A tryptophan in a loop, just after two arginines, was the most distinctive residue of the site on this hemerythrin-like domain-containing protein from Rubricoccus marinus. Methionines and histidines made up much of the nearby surface that faced the binder, a nanobody.

The target sequence, possibly a single domain of the protein: MRGGMGEDMDTIHALLADHQAIERRVVDRSDGVETWTESDDPEVAARIREHVRQMDARLEDGRPIRRWDPLFAEIFEHADAITMEIEDTERGVRVVETSNDPYVVRLIQQHAHRAVSEFVDRGMDRAHEPTPLPEGY

The starting nanobody: DVQLQESGGGLVQAGGSLRLSCAASGSISSFDVTGWWRQAPGKEREFVARISRTGVAYLADSVKGRFTISIDSAENTLALQMNRLKPEDTAVYYCFAEDDDLYWGQGTQVTVSS

The two are predicted to dock like this:
């Protein structure tokens, strides 16, 4: 299967380039994670909302990104066990990701902390680095 | 399986230019992202540049204004034009291509003498 759509990757690249304009908060839940990803720049905020919906669609459709990344590969293998609820905020998006499977909860939390938060912190320099699976997974 | 072949590396004096090319066994434009990274001896690999299927390019701060990345669909190659080279640019340069999977070339040596 060929890779994903060019538009999804363009959105990802733009966000990685503008990573310093992104503010993020992560709150662990017993069944998953709650996150806010926001920006004072309205164009960045719009791209964040677009990106989250692009990723939700890929998860629903079983169309992976970053299959070479161990964490992303494992997440997409368990896509049917993940529920994503998306709510726009004034400055971006609030996302709740949950699962009834405690091993999948660990994947969700690892993704939030060790992938997305690191992308926001480091931008393009982080983009080509793999993300380890959770300890003891 | 996708195969990537870099060419164009070599020895150049500081201030000079080199153009690296990467040929793919399949269509280069079919990947979501293609690009270049480099690794100097004793250092971790470093992002250089990437370009999406639709032509949106991003370059590392250390090379902005000096390097240009492009896809030549007619020649089915990814190119990295490197201008105003510095000794710090000395490294093995690797082409990569990404779709569902990530593919790497074998690397080509670039040496910039002072």
């Amino acid at each position: 299967m060929r890779g994903g759509m060019g538009e999804d990757m363009d959105t990802i690249h733009a966000l990685l380039a503008d990573h310093q304009a992104i503010e993020r908060r992560v709150v662990d839940r017993s069944d998953g994670v709650e996150t806010w990803t926001e920006s004072d720049d309205p164009e960045v905020a719009a791209r964040i909302r677009e990106h989250v919906r692009q990723m939700d669609a890929r998860l629903e459709d079983g169309r992976p990104i970053r299959r070479w990344d161990p964490l992303f590969a494992e997440i997409f293998e368990h896509a049917d066990a993940i529920t994503m609820e998306i709510e726009d905020t004034e400055r971006g998006v609030r996302v709740v990701e949950t699962s009834n499977d405690p091993y999948v909860v660990r994947l969700i939390q690892q993704h939030a902390h060790r992938a997305v938060s690191e992308f926001v912190d480091r931008g393009m320099d982080r983009a080509h680095e793999p993300t380890p699976l959770p300890e003891g997974y | 399986d996708v195969q990537l072949q870099e060419s164009g590396g070599g020895l150049v004096q500081a201030g000079g230019s080199l153009r690296l090319s990467c040929a793919a066994s399949g269509s280069i434009s079919s990947f979501d992202v293609t690009g270049w990274w480099r690794q100097a001896p004793g250092k971790e690999r470093e992002f250089v540049a990437r370009i999406s299927r639709t032509g949106v390019a991003y370059l590392a701060d250390s090379v902005k204004g000096r390097f240009t990345i492009s896809i030549d669909s007619a020649e089915n190659t990814l190119a990295l034009q490197m201008n105003r080279l510095k000794p710090e640019d000395t490294a093995v340069y690797y082409c990569f291509a990404e779709d569902d999977d990530l593919y790497w070339g074998q690397g080509t040596q670039v040496t910039v003498s002072s």

All the complexes were modeled, and every binding outcome was a prediction drawn from them, not a measurement. Each mutant was built on the best design so far, called the baseline, and compared with it. All mutations were in the binder, and numbering ran sequentially along each chain rather than by an antibody scheme.

## Asp32 to leucine

The mutation p.Asp32Leu replaced a CDR1 aspartate that lay against the target's Gly3 and Met9. With it, the complex was predicted to form less readily. The mutant had no reliable pose, so the cause was uncertain, though a branched, nonpolar tip may have fitted this spot poorly.

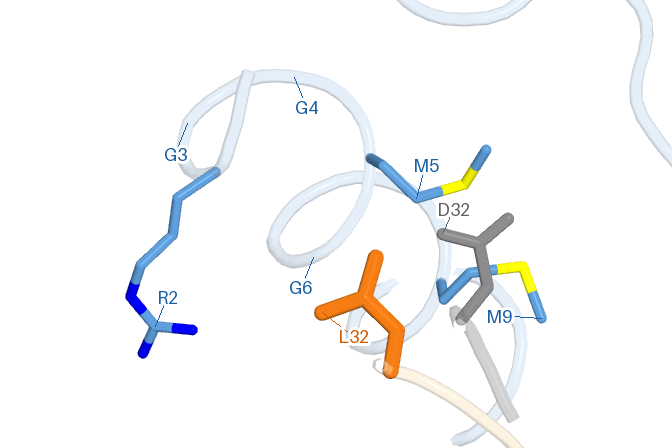
The site of p.Asp32Leu is shown with the old side chain in gray, the new one in orange, and target residues including Gly3 and Met9 in blue. Here and below, any dashes link polar atoms that lie close in one sampled model; the text counts only contacts that most of the models share.

## Ser52 to asparagine

In CDR2, Ser52 formed a hydrogen bond with the target's Asp10. Predicted binding for p.Ser52Asn showed a loss relative to the baseline. No dependable placement emerged, but the longer amide perhaps could not reproduce the geometry of a short hydroxyl meeting a carboxylate.

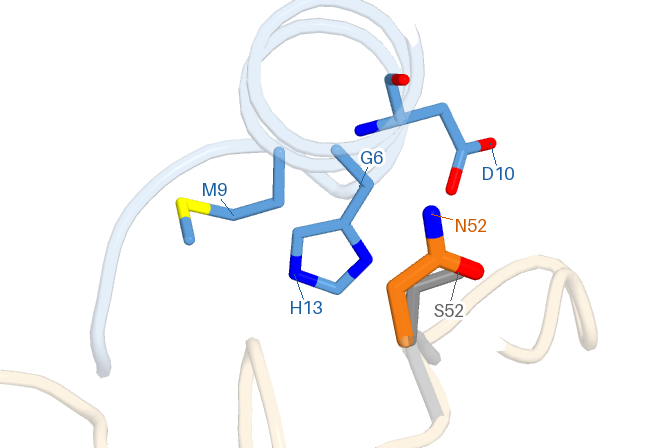
The p.Ser52Asn mutant is laid onto the baseline pose near the target's Met9, Asp10 and His13.

## Val56 to arginine

Val56 in CDR2 only grazed the target's Asp10 and His13, and p.Val56Arg put a positive charge there. Modeled binding strength seemed level with the baseline, so valine stayed. Arginine can pair with aspartate, but the pose was too uncertain to show any such salt bridge.

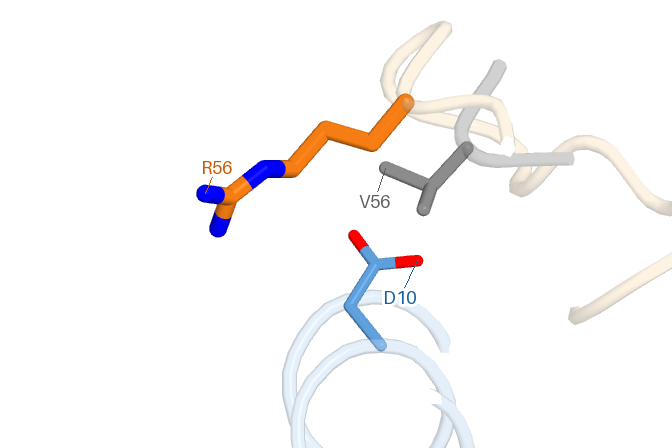
The p.Val56Arg mutation appears beside the target's Asp10.

## Leu102 to isoleucine

Leu102 in CDR3 rested on the target's loop tryptophan, Trp68. The model indicated that p.Leu102Ile weakened the interface. The new contacts could not be established. Since these side chains differ in branching rather than size, shape probably mattered against the flat ring.

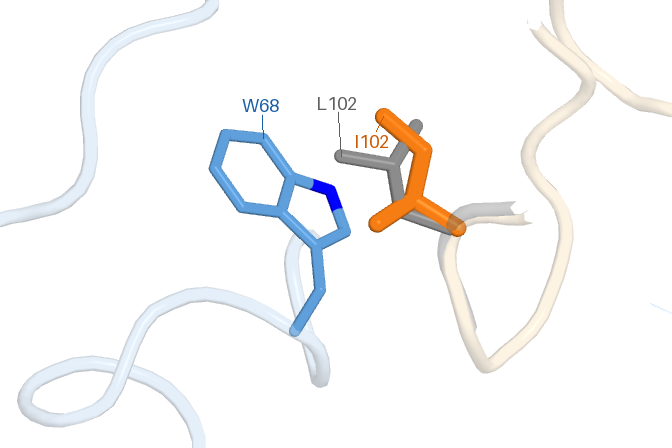
The p.Leu102Ile mutant is superimposed on the baseline pose beside the target's Trp68.

## Val56 to threonine

The mutation p.Val56Thr swapped a methyl for a hydroxyl where the binder brushed the target's Asp10 and His13. Predicted affinity was reduced. Without a trustworthy pose, the contacts did not explain why this small change cost more than arginine had.

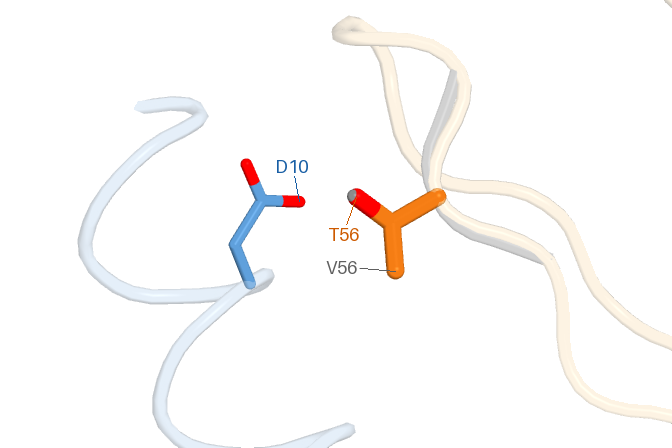
The p.Val56Thr mutant is overlaid on the baseline pose next to the target's Asp10.

## Glu98 to tryptophan

Glu98 in CDR3 was hydrogen-bonded to the target's Trp68. With p.Glu98Trp, computed binding went down, and the binder's placement was unclear. A carboxylate can accept a hydrogen bond from an indole NH, so the loss plausibly came from removing that acceptor, perhaps compounded by added bulk.

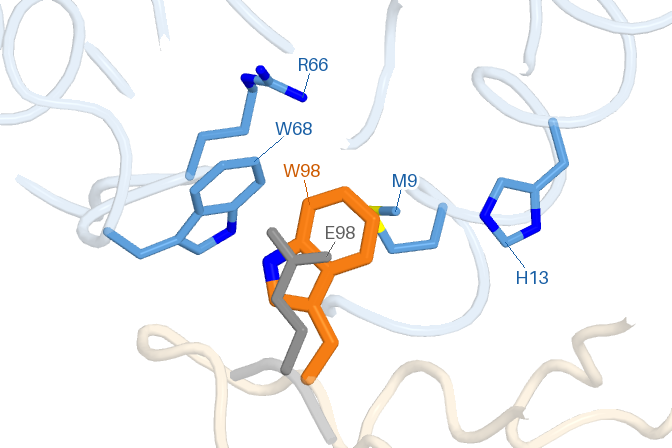
The p.Glu98Trp mutation is drawn with the target's Met9, His13, Arg66 and Trp68.

## Asp99 to leucine

Asp99 in CDR3 made only glancing contact with the target's Arg2 and Gly3. Upon p.Asp99Leu, the complex was expected to form less readily. No convincing pose resulted, and such faint contacts explained little. The aspartate may have supported the shape of its own loop.

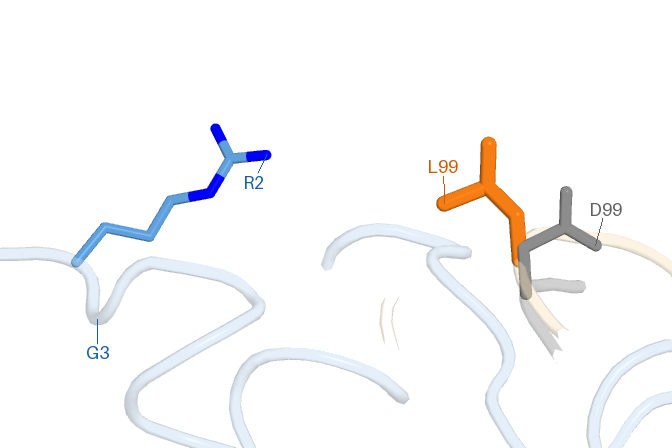
The p.Asp99Leu mutation is shown near the target's Arg2 and Gly3.

## Arg50 to glutamine

Arg50 in CDR2 lay against the target's His13 and Met124 and hydrogen-bonded to that histidine. When binding was modeled for p.Arg50Gln, the result was a large gain, and this mutant became the baseline.

Glutamine kept the same contacts, while the interface changed around it. The binder's framework Trp37 now met the target's Asp125, and both Trp37 and the binder's Glu98 gained hydrogen bonds to the target's His128. The binder's Val33 lost touch with the target's Met9. A shorter, neutral side chain probably preserved the polar link while letting this face of the nanobody settle closer.

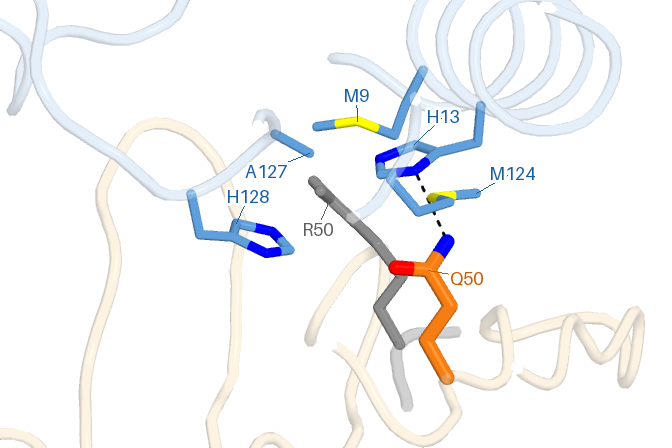
The p.Arg50Gln mutation appears among the target's Met9, His13, Met124 and His128.

## Phe96 to histidine

Phe96, at the base of CDR3, leaned on the target's His128. Predicted binding strength for p.Phe96His seemed far lower than for the baseline. The new histidine scarcely reached His128, which also lost its hydrogen bond with the binder's Trp37. The larger, nonpolar phenyl ring had likely helped hold that target histidine in position.

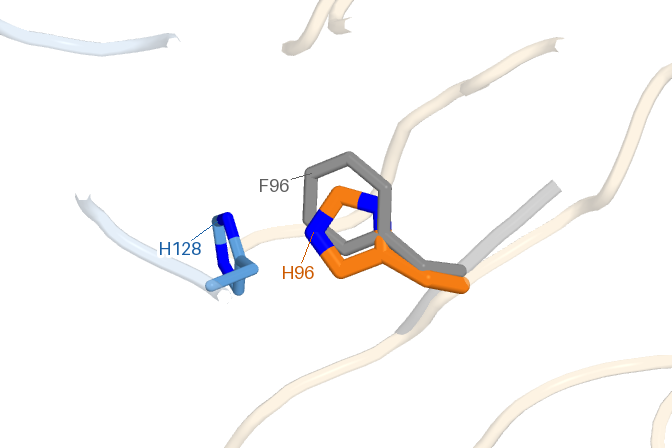
The p.Phe96His mutation is shown with the target's His128.

## Asp100 to asparagine

Asp100 in CDR3 sat against the target's Arg67, their backbones joined by a hydrogen bond. According to the model, p.Asp100Asn strengthened the interface, and it was carried forward alongside p.Arg50Gln.

Asparagine retained those contacts and added hydrogen bonds to the backbone of the target's Pro64 and Arg66. The binder's Val33 also returned to the target's Met9. An acid might look like the natural partner for an arginine-rich loop, but backbone carbonyls need donors. The amide supplied one, which probably explained the gain.

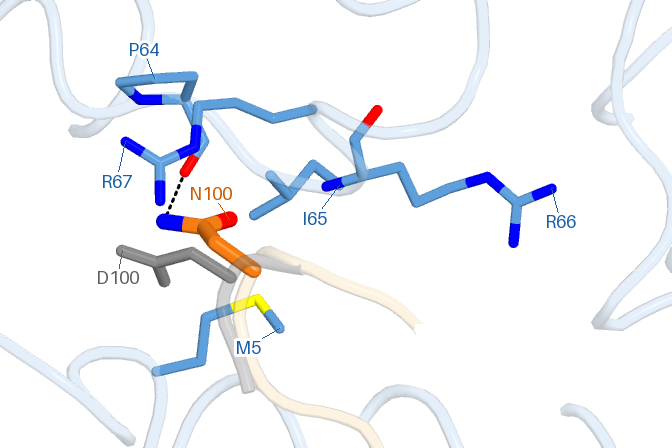
The p.Asp100Asn mutation is drawn with the target's Met5, Pro64, Ile65, Arg66 and Arg67.

## Tyr58 to arginine

Tyr58 in CDR2 covered the target's His13, Ala17 and Met124. After p.Tyr58Arg, computed affinity was reduced. Arginine merely skimmed the target's His13, Ala14 and Ala17, and the binder's Gln50 lost contact with the target's Met124. A flexible, charged chain was apparently a poor substitute for a broad ring on this largely nonpolar patch.

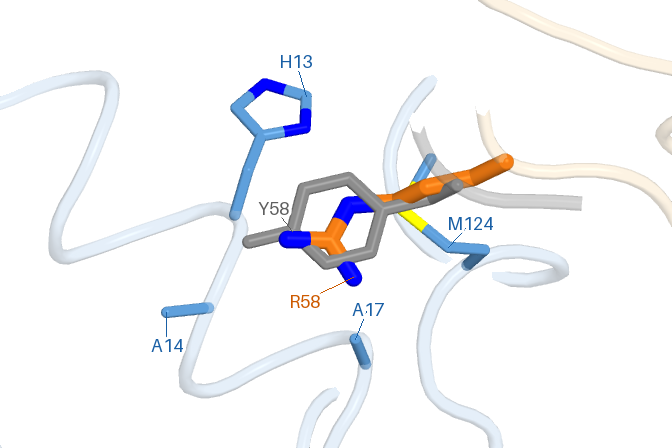
The p.Tyr58Arg mutation appears with the target's His13, Ala14, Ala17 and Met124.

## Arg53 to serine

Arg53 in CDR2 had no consistent contact with the target. With p.Arg53Ser, predicted binding stayed put, and the mutation was not kept. Serine found no lasting partner either. The binder's Val33 and Glu98 slipped off the target's Met9 at no evident cost, suggesting that those particular contacts contributed little.

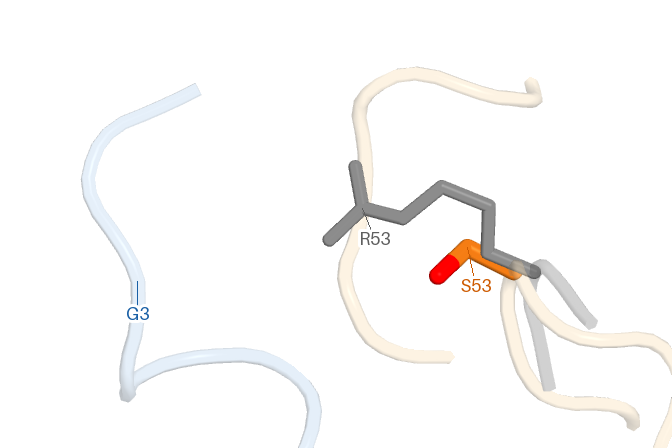
The p.Arg53Ser mutation is shown with the target's Gly3.

## Glu98 to alanine

In this baseline, the binder's Glu98 touched the target's Met9 and hydrogen-bonded to its His128. Upon p.Glu98Ala, the complex was predicted to form far less readily, and its arrangement was unresolved. Both a larger and a smaller replacement had now lost ground, which pointed to the missing carboxylate more than to size.

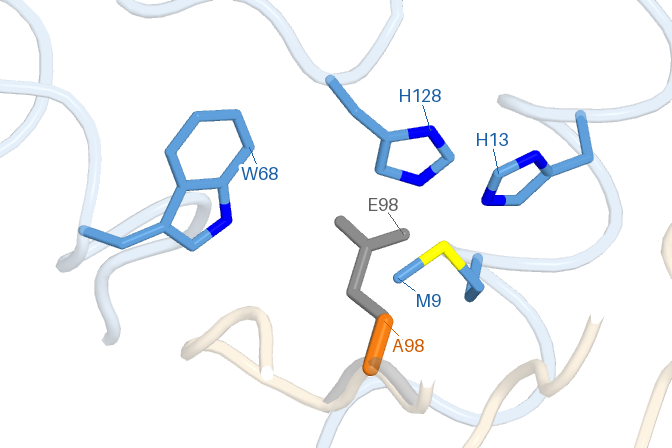
The p.Glu98Ala mutant is laid onto the baseline pose among the target's Met9, His13, Trp68 and His128.

## Ser30 to aspartate

Ser30 in CDR1 rested against the target's Arg2. Modeled binding for p.Ser30Asp came out at parity with the baseline, which was retained. The aspartate made only marginal contact with that arginine. Opposite charges often gain little at an interface edge where water competes, as may have happened here.

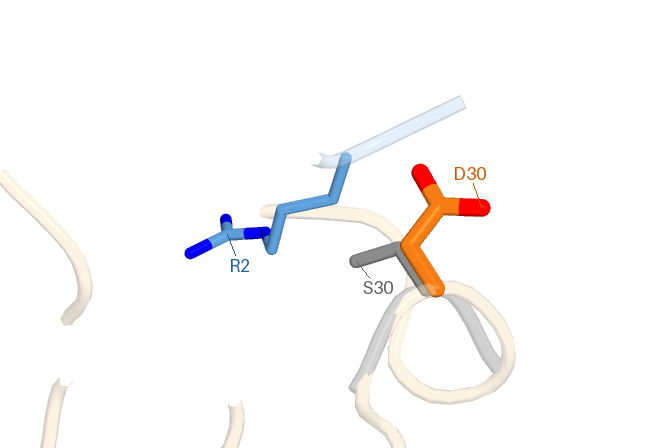
The p.Ser30Asp mutation is drawn beside the target's Arg2.

## Asp32 to methionine

The binder's Asp32 now hydrogen-bonded to the backbone of the target's Gly6 and touched its Met9. Computed binding strength for p.Asp32Met seemed higher than for the baseline, and the mutation joined the two already kept.

Methionine gave up the hydrogen bond but nestled against the target's Met5, Gly6 and Met9. The binder's Asn100 gained contact with the target's Met5 and Ile65, while the binder's Val33 left Met9. A flexible, unbranched chain probably conformed well to this methionine-rich surface. Leucine's loss suggested that hydrophobicity alone was not enough, although it had been tried on a different baseline.

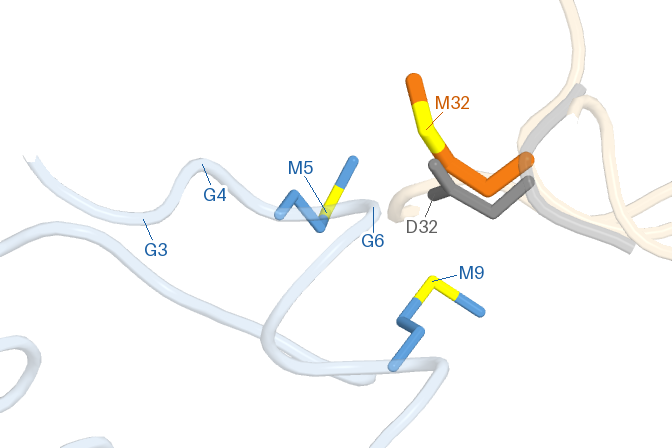
The p.Asp32Met mutation appears with target residues including Met5, Gly6 and Met9.

## Leu102 to histidine

The binder's Leu102 by now contacted both Trp68 and His128 of the target. The model indicated that p.Leu102His greatly weakened the interface. No credible pose was available, but a polar ring plausibly could not replace leucine's nonpolar fit against those side chains.

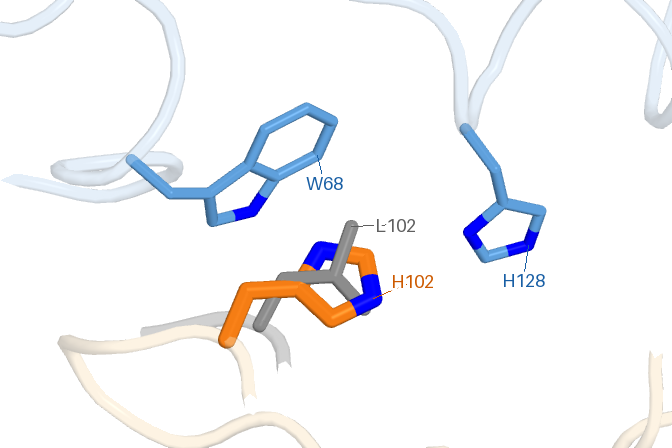
The p.Leu102His mutation is shown with the target's Trp68 and His128.

## Tyr58 to lysine

The mutation p.Tyr58Lys removed the ring that lay across the target's His13, Ala17 and Met124. Predicted affinity was sharply reduced, and the mutant could not be placed reliably. As with arginine, the likely cause was the exchange of a flat packing surface for a mobile positive charge.

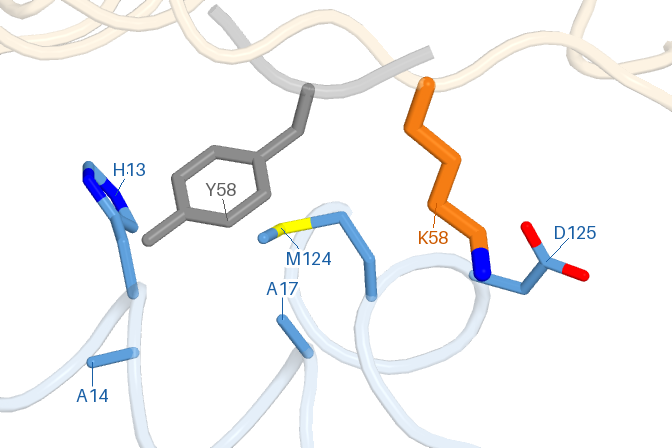
The p.Tyr58Lys mutation is drawn with target residues including His13, Ala17 and Met124.

## Leu102 to phenylalanine

The mutation p.Leu102Phe introduced a phenyl ring where leucine met the target's Trp68 and His128. Modeled binding went down steeply, leaving the contacts uncertain. Together with the isoleucine and histidine results, this suggested a space suited to leucine's particular size and shape.

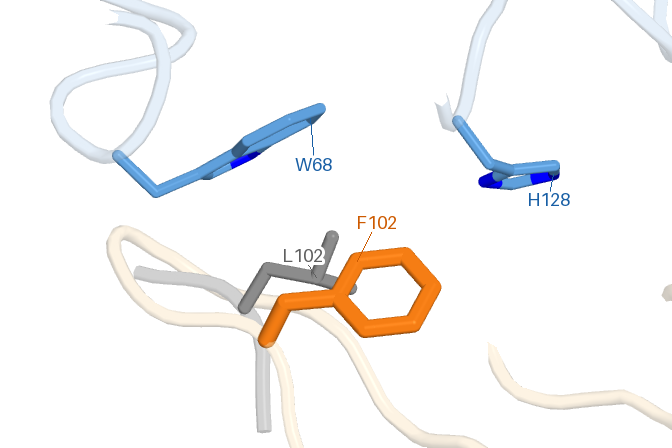
The p.Leu102Phe mutation appears beside the target's Trp68 and His128.

## What the predictions favored

The best design combined p.Asp32Met, p.Arg50Gln and p.Asp100Asn. It was predicted to bind far better than the starting nanobody, with moderate confidence in its modeled interface.

Its sequence: DVQLQESGGGLVQAGGSLRLSCAASGSISSFMVTGWWRQAPGKEREFVAQISRTGVAYLADSVKGRFTISIDSAENTLALQMNRLKPEDTAVYYCFAEDNDLYWGQGTQVTVSS

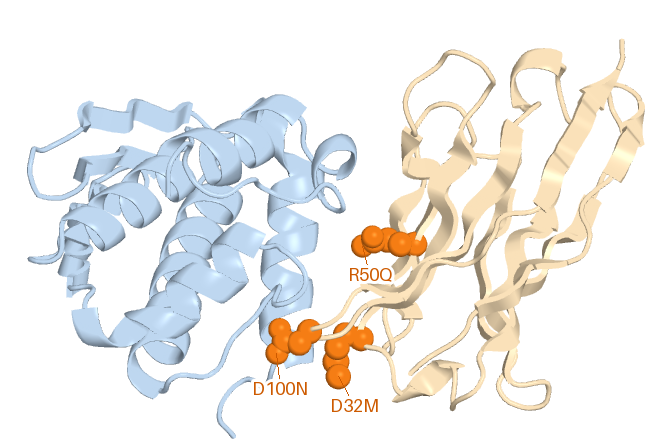
The whole final complex is shown with the target in pale blue, the binder in pale orange, and the side chains that differ from the start as orange spheres.

Along the target's Pro64 to Trp68 loop, the predictions favored a neutral hydrogen-bond donor, asparagine, at binder position 100 to engage the backbone. Next to it, the binder's Asp101, which was never varied, formed a salt bridge with the target's Arg67. Around the target's Trp68 and His128, they favored a binder with a phenyl ring at 96, a carboxylate at 98 and leucine specifically at 102. The untested framework residues Trp37 and Trp104 also contacted His128.

Over the target's His13 and Met124, the preferred binder residues were a neutral glutamine at 50, which brought the largest predicted gain, and an aromatic tyrosine at 58. Against the target's Met5 and Met9, the preference was for a flexible, nonpolar methionine at binder position 32.

Changing the binder's charge at 30, 53 or 56 brought no predicted benefit, and its Ser52, Val56 and Asp99 fared better than asparagine, threonine and leucine, respectively. Above all, the predictions favored avoiding long, positively charged side chains at binder positions 50 and 58, a polar ring at 96, loss of the acid at 98, and reshaping of the leucine at 102.